Mutating a minibinder against an Arthrobacter DUF2188 protein

The target was a DUF2188 domain-containing protein from Arthrobacter.

Target sequence: MAQTNVETFYEDMLWKTRREGSAQSIVVSTKRSEALKAGRLCAVRDCVDHVIRDMDGRFLYQNSYRDLPETY

Starting binder sequence: NNSLYTPKQQKIFKLLQKLAEKNYGKVKKVYKKSGSFYALYDFLEKMFAKEFKKYGLSSKLANMITNELSDEFADKFN

Folding the sequences together gives this model.
Amino acid sequence: MAQTNVETFYEDMLWKTRREGSAQSIVVSTKRSEALKAGRLCAVRDCVDHVIRDMDGRFLYQNSYRDLPETY
Amino acid sequence: NNSLYTPKQQKIFKLLQKLAEKNYGKVKKVYKKSGSFYALYDFLEKMFAKEFKKYGLSSKLANMITNELSDEFADKFN
């Protein structure tokens, strides 16, 4: 029942946001800021973590909106 | 920054952003020398420590602010 985290990553010269493990991206953009913003909004809305990966696909950082009443 | 922060939290974010900007050369040097997001994060966390304590920020909120500012500065330096 726990929702899957959202991740923002770089692939094929584009910044993308998807549910972890999904083949389908929620957002695809040339601008990193747009993919990041979309990922944060999705993660807050669904109360899950937002995972940010660097251009090499490595984990960079993660913000958790799970059990975060002060943002609602 | 029109993030999901409250108005009070946005004020704190901008205050910390300005503090890091005042120390731009040191912040840049830490990142360029190490090439490490984590070295940058650690440096900023220590720089912000007094403000986190002063405003009584939760560890989660302090982490989120530090992540976002580290990301912002790293992006400028790349």

All structures and effects on binding described here came from computation, not experiment.

The first variant was Phe37Lys + Glu68Asp + Asp71Phe. Phe37, in the binder's second helix, had packed against target Leu60 and Tyr61. In its third helix, Glu68 had formed a salt bridge with target Arg40, while Asp71 had paired with target Arg32 and both hydrogen-bonded to and packed against target Tyr61. The variant looked like a far worse binder in the prediction, with no reliable placement on the target. Losing an aromatic contact, shortening one acid and removing another could each have contributed.

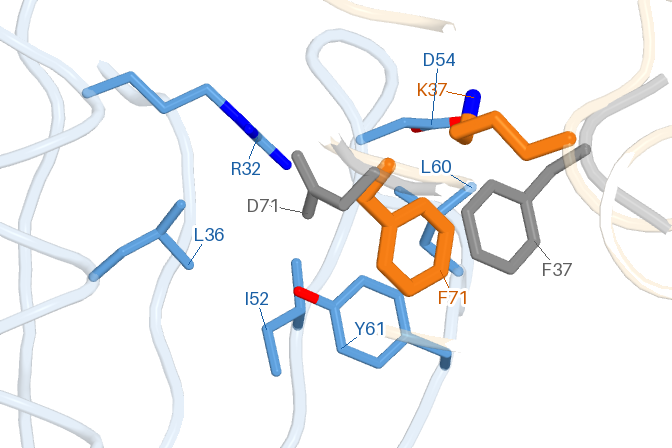
Asp71Phe and Phe37Lys near target Arg32, Leu60 and Tyr61, with old side chains in gray, new ones in orange and target residues in blue. In every panel, a dashed line is a polar contact in that particular model; the description keeps to bonds found in a majority of the models.

Leu4Asp + Ser58Lys + Glu68Pro changed two loop residues along with the helical partner of target Arg40. Leu4 had rested against target Val44, and Ser58 had grazed target Glu70. Checked in silico, this was a large downgrade, and the complex could not be modelled with confidence. Aspartate suits a hydrophobic neighbor poorly and proline disrupts helices, but the effects were not separated.

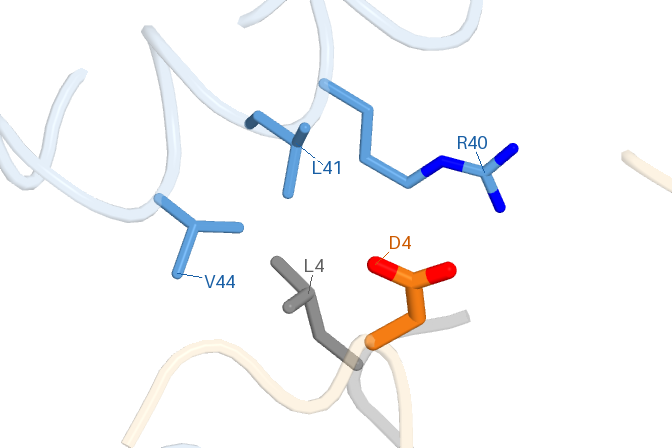
Leu4Asp beside target Arg40, Leu41 and Val44.

Met64Trp altered a third-helix residue that had packed against target Asn63 and Tyr65. Its predicted effect on binding was strongly unfavorable, and no dependable pose emerged. The broad, rigid indole was probably too large for a space that flexible methionine could fit.

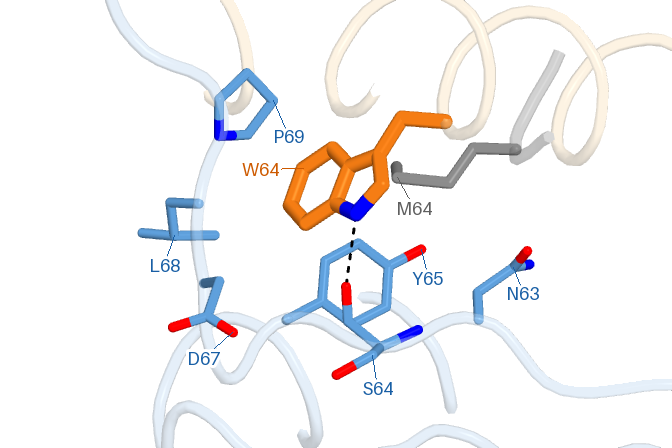
Met64Trp near target Asn63, Tyr65 and Leu68.

Glu68Arg reversed the charge of the residue paired with target Arg40. Predicted binding fell sharply, leaving the binder's position uncertain. Two arginines facing each other would be expected to repel, and the longer side chain may also have crowded the site.

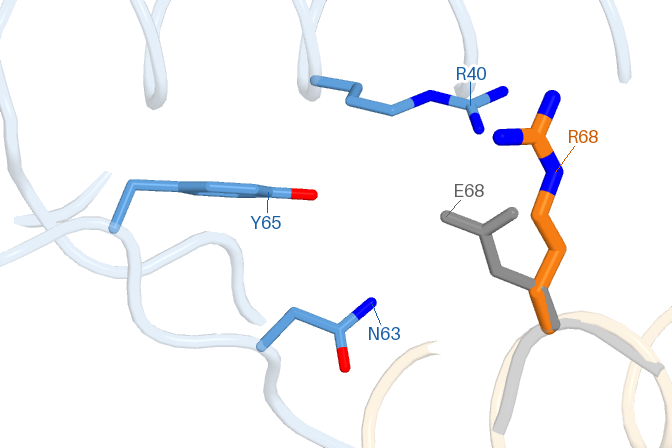
Glu68Arg with target Arg40, Asn63 and Tyr65.

Tyr38Arg replaced a second-helix residue that had hydrogen-bonded to the backbone of target Leu60. The modelled variant looked like a better binder and became the best design so far. Arg38 bonded instead to the backbone of target Phe59 and packed against Leu60. The binder's Phe37 left target Tyr61 for Trp15, Arg32 and Asp54. Arginine's reach and multiple hydrogen-bond donors probably suited the exposed backbone, and its charge may have complemented the target's nearby aspartates.

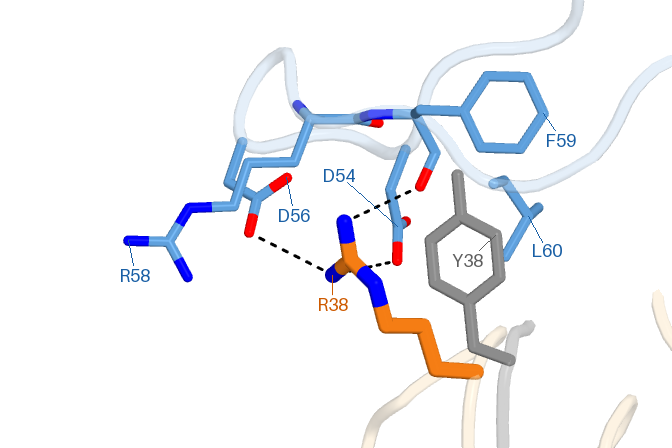
Tyr38Arg near target Asp56, Phe59 and Leu60.

Asp71Ser was made on this new background, where Asp71 paired with target Arg32, hydrogen-bonded to Tyr61 and packed against Leu36 and Tyr61. In silico it was a major downgrade that yielded no trustworthy pose. Serine can form hydrogen bonds, but it lacks the charge that presumably secured the helix against Arg32.

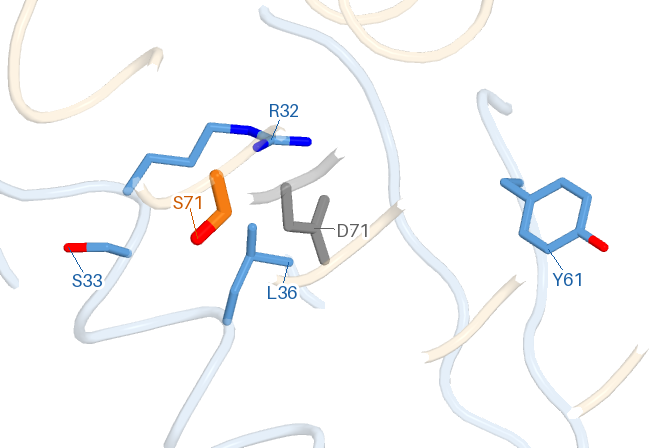
Asp71Ser among target Arg32, Leu36 and Tyr61.

Lys60Gln changed a third-helix residue that had lain against target Ser64 and hydrogen-bonded to the backbone of Arg66. The computed effect was roughly neutral, and the mutation was not kept. Gln60 bonded to the backbones of both target residues and packed against target Leu68. The site apparently accepted a long hydrogen-bond donor with or without a charge.

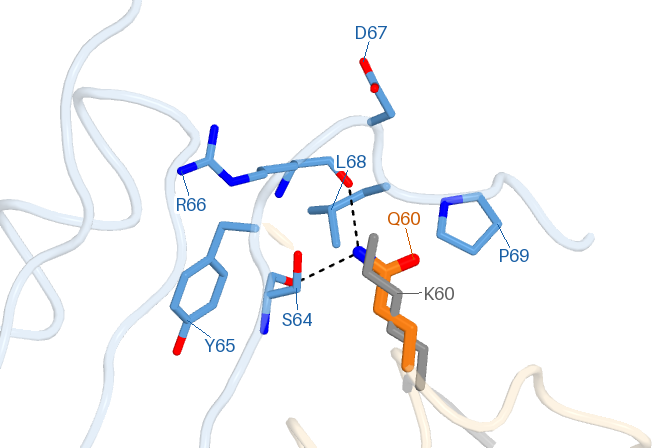
Lys60Gln alongside target Ser64, Arg66 and Leu68.

Gly56Ser added a side chain in the loop before the binder's third helix, at a position with no persistent target contact. Predicted binding dropped steeply. Ser56 also stayed clear of the target, but the pose shifted, and Phe37 returned to target Tyr61 from Trp15, Arg32 and Asp54. The contacts alone did not explain the loss. Glycine may have allowed a loop conformation that serine disfavored.

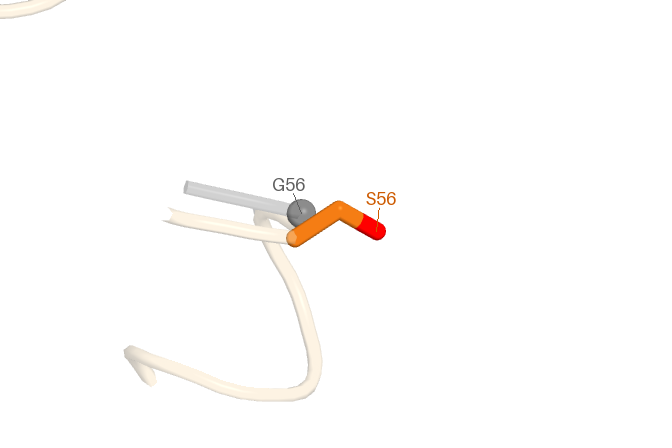
Gly56Ser, with no target residue close enough to be drawn.

Leu61His replaced a third-helix residue that had packed against target Glu70. The variant was predicted to bind better than the best design so far and took its place, retaining Arg38. His61 only brushed target Leu68, so direct contacts offered little explanation. A more polar residue may have suited this edge of the interface.

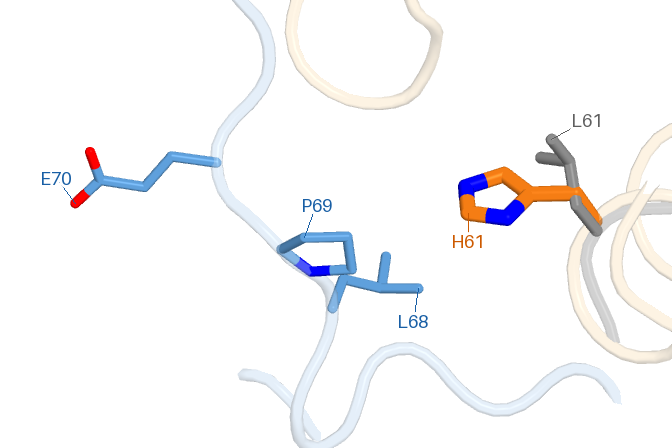
Leu61His near target Leu68, Pro69 and Glu70.

Asp71Glu lengthened the acid that contacted target Arg32, Leu36 and Tyr61. In the calculation, this was a large step down. Glu71 kept the salt bridge and the Tyr61 contacts but no longer packed against Leu36. Phe37 again traded target Trp15, Arg32 and Asp54 for Tyr61, and binder Ser58 met target Pro69. Since the charge was unchanged, the extra methylene probably disturbed the spacing between helix and target.

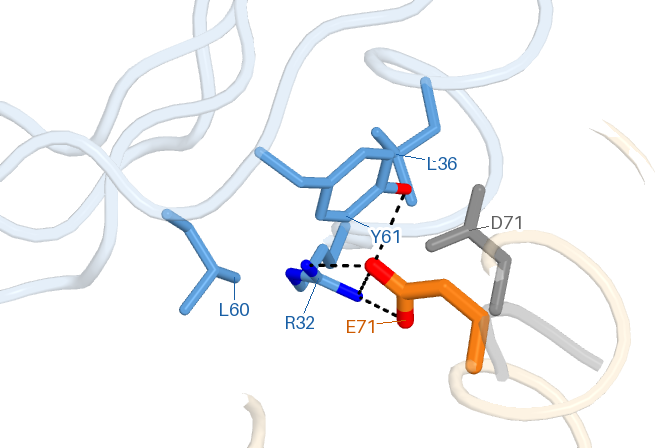
Asp71Glu with target Arg32, Leu36 and Tyr61.

Tyr41Asn shrank a second-helix residue that had hydrogen-bonded to target Arg32 and packed against Leu60 and Tyr61. The effect on predicted binding was unfavorable. Asn41 retained only the Tyr61 contact. Phe37 also lost touch with target Asp54, and Arg38 lost a salt bridge to target Asp56. Asparagine was probably too short to both cover the hydrophobic patch and reach Arg32.

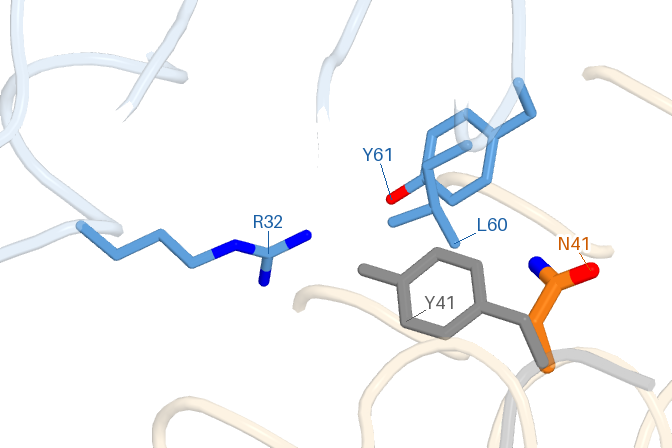
Tyr41Asn facing target Arg32, Leu60 and Tyr61.

Glu68Met removed an acid that, in the best design so far, made only glancing contact with target Arg40 and Tyr65. Computed binding went down sharply, even though Met68 packed against Arg40. That contact did not account for the loss, but a polar group may have been preferable beside the charged arginine.

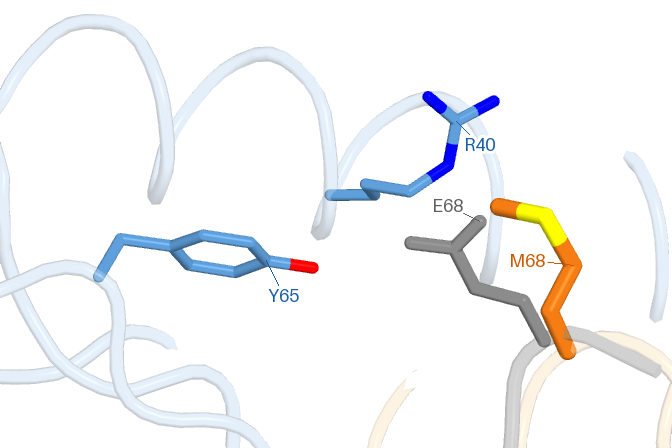
Glu68Met beside target Arg40 and Tyr65.

Asn2Asp + Met64Ile + Asp75Glu combined one mutation near the binder's N-terminus with two in its third helix. Asn2 had made no lasting contact, Met64 had packed against target Asn63, Tyr65 and Leu68, and Asp75 had just reached target Ser33. The model made this variant look like a better binder, and all three mutations were carried forward. Asp2 formed a salt bridge with target Arg40, Glu75 paired with and packed against target Arg32, and Ile64 kept the Asn63 and Tyr65 contacts. The pose shifted, bringing binder Lys8 onto target Tyr72 and Ser58 onto Pro69, while Phe37 moved from Trp15, Arg32 and Asp54 to Tyr61. The new charge pairs were a plausible source of the gain, although no mutation was tested alone. The same Phe37 movement had accompanied earlier losses, so it was no guide to the outcome.

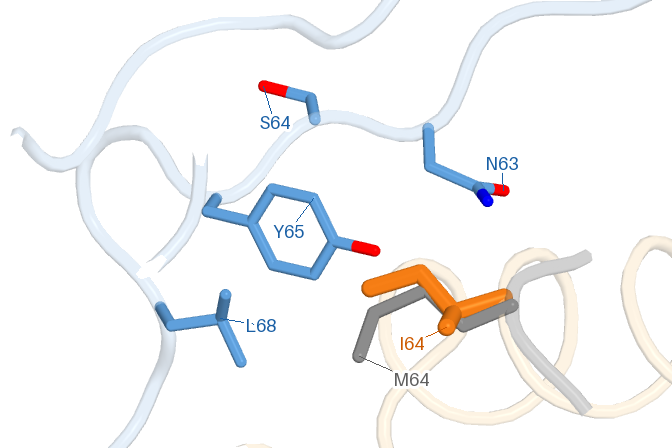
Met64Ile near target Asn63, Tyr65 and Leu68.

Ser36Gly + Asp71Glu + Glu72Leu came next. Neither Ser36, in a loop, nor Glu72, in the third helix, had consistently touched the target, whereas Asp71 had engaged target Arg32 and Tyr61. The combination was a downgrade in silico. Gly36 and Leu72 made no stable contacts, and Glu71 kept both partners, but Glu75 lost its salt bridge and packing with Arg32. The longer acid at position 71 may have interfered with Glu75, though the other mutations could also have mattered.

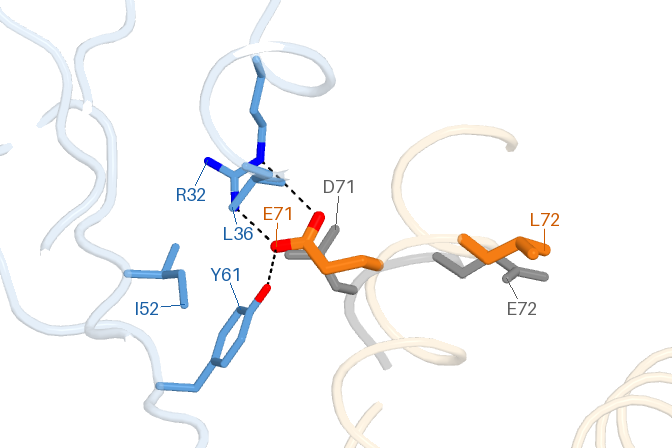
Asp71Glu and Glu72Leu near target Arg32, Leu36 and Tyr61.

Ser3Thr + Leu57Met + Asp71Ser changed the same acid together with two loop residues. Ser3 had skimmed target Leu41, and Leu57 had packed against target Tyr72. The predicted effect was unfavorable. Thr3 packed against target Arg40, Met57 lost Tyr72, and Ser71 hydrogen-bonded to Arg32 and Tyr61 without a salt bridge. Binder His61 gained contact with target Tyr72 and Glu68 bonded to target Asn63, while Ser58 left Pro69 and Glu75 stopped packing against Arg32. The decline was consistent with a need for charge at position 71, but the lost Leu57 packing was another possible cause.

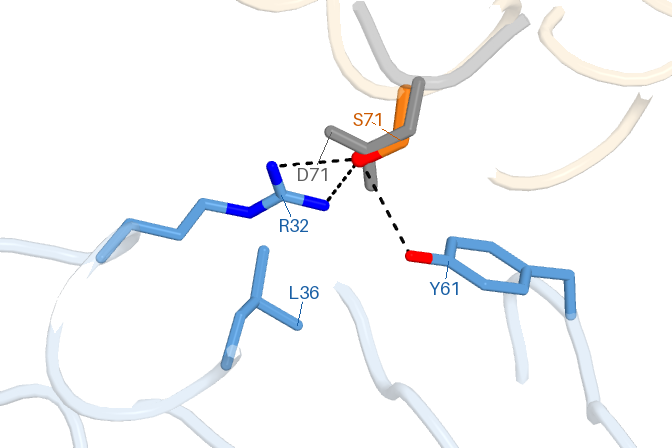
Asp71Ser in the vicinity of target Arg32, Leu36 and Tyr61.

Lys8Ile + Tyr55Glu + Asn67Trp involved all three binder helices. Lys8 had packed against target Tyr72 and hydrogen-bonded to it through a backbone contact, while Tyr55 had lightly touched the same residue. Asn67 had packed against target Tyr61 and hydrogen-bonded to Asn63 and the backbone of Gln62. Predicted binding fell steeply, and no credible pose was found. Tryptophan could hardly have reproduced that compact polar fit, making it a likely but unproven cause.

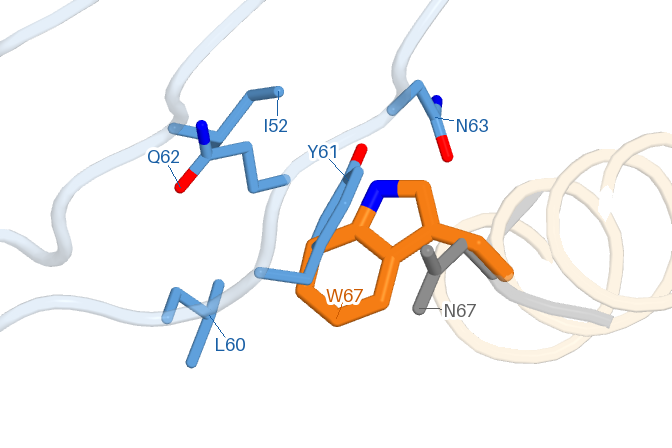
Asn67Trp against target Tyr61, Gln62 and Asn63.

Ile12Val + His61Ile + Glu68Gln altered three helical contacts. Ile12 had packed against target Tyr72, His61 against target Leu68 and Pro69, and Glu68 had paired with target Arg40. The variant was predicted to bind about as well as the best design so far and was not adopted. Val12 and Gln68 made no regular contacts, Ile61 touched only Leu68, and Ser58 left Pro69. Glutamine may have been tolerated at position 68 because it remained polar and Asp2 now offered Arg40 another partner, although offsetting effects could not be excluded.

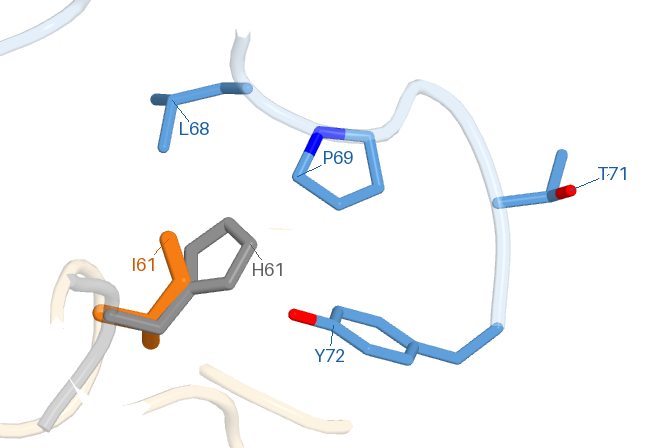
His61Ile near target Leu68, Pro69 and Tyr72.

Asp71Glu was then tested alone in the design containing Glu75, where Asp71 contacted target Arg32 and Tyr61. Computed binding moved downward. Glu71 preserved those interactions and added packing against target Leu36, but Glu75 no longer packed against Arg32. Glutamate had now fared worse than aspartate on two backgrounds, suggesting that length mattered here as well as charge.

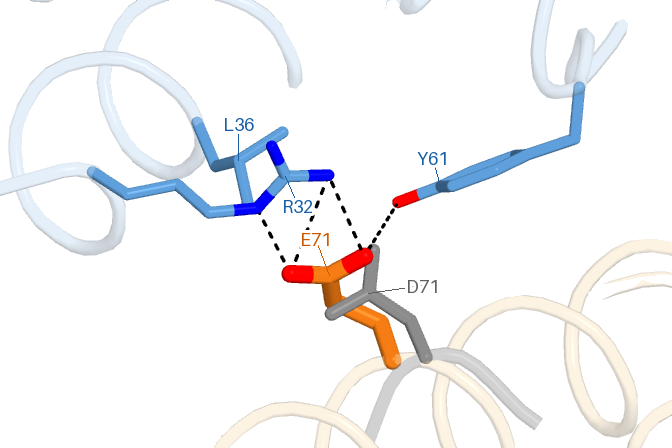
Asp71Glu next to target Arg32, Leu36 and Tyr61.

The best design overall carried Asn2Asp + Tyr38Arg + Leu61His + Met64Ile + Asp75Glu. It was predicted to bind far better than the starting design, with a confidently modelled interface.

Final binder sequence: NDSLYTPKQQKIFKLLQKLAEKNYGKVKKVYKKSGSFRALYDFLEKMFAKEFKKYGLSSKHANIITNELSDEFAEKFN

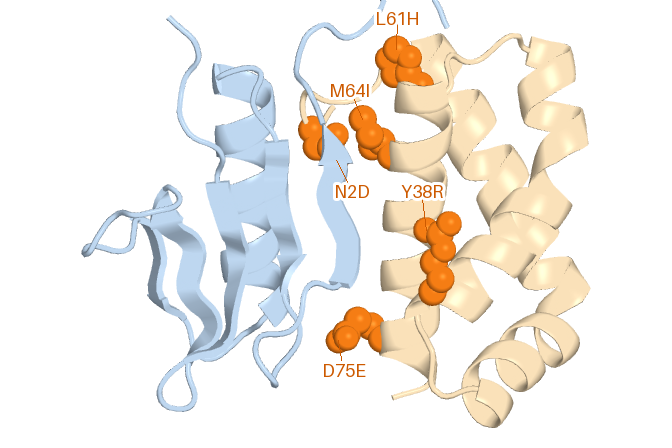
The final complex, with the target in pale blue, the binder in pale orange and side chains that differ from the start as orange spheres.

The predictions favored a binder that met the target's two helical arginines with acids and laid its third helix along target residues 61 to 69. Target Arg32 was best served by a short aspartate at binder position 71, joined by Glu75, while target Arg40 paired with Asp2 and Glu68. A compact amide, Asn67, hydrogen-bonded to the target strand, and a medium-sized hydrophobic residue at position 64 packed against target Asn63 and Tyr65. Position 60 accepted either of two long hydrogen-bond donors.

Around this core, the preferred designs kept aromatic residues at binder positions 37 and 41, near target Leu60 and Tyr61, and leucine at position 4 against target Val44. Binder Lys8, Gln9, Ile12 and Leu57 surrounded target Tyr72. Arginine was favored over tyrosine at position 38, although it was not among the final contacts, and histidine over leucine at position 61. The predictions argued against serine or glutamate at 71, arginine or methionine at 68, tryptophan at 64 and probably 67, shrinking Tyr41 to asparagine, and replacing the loop's Gly56 with serine.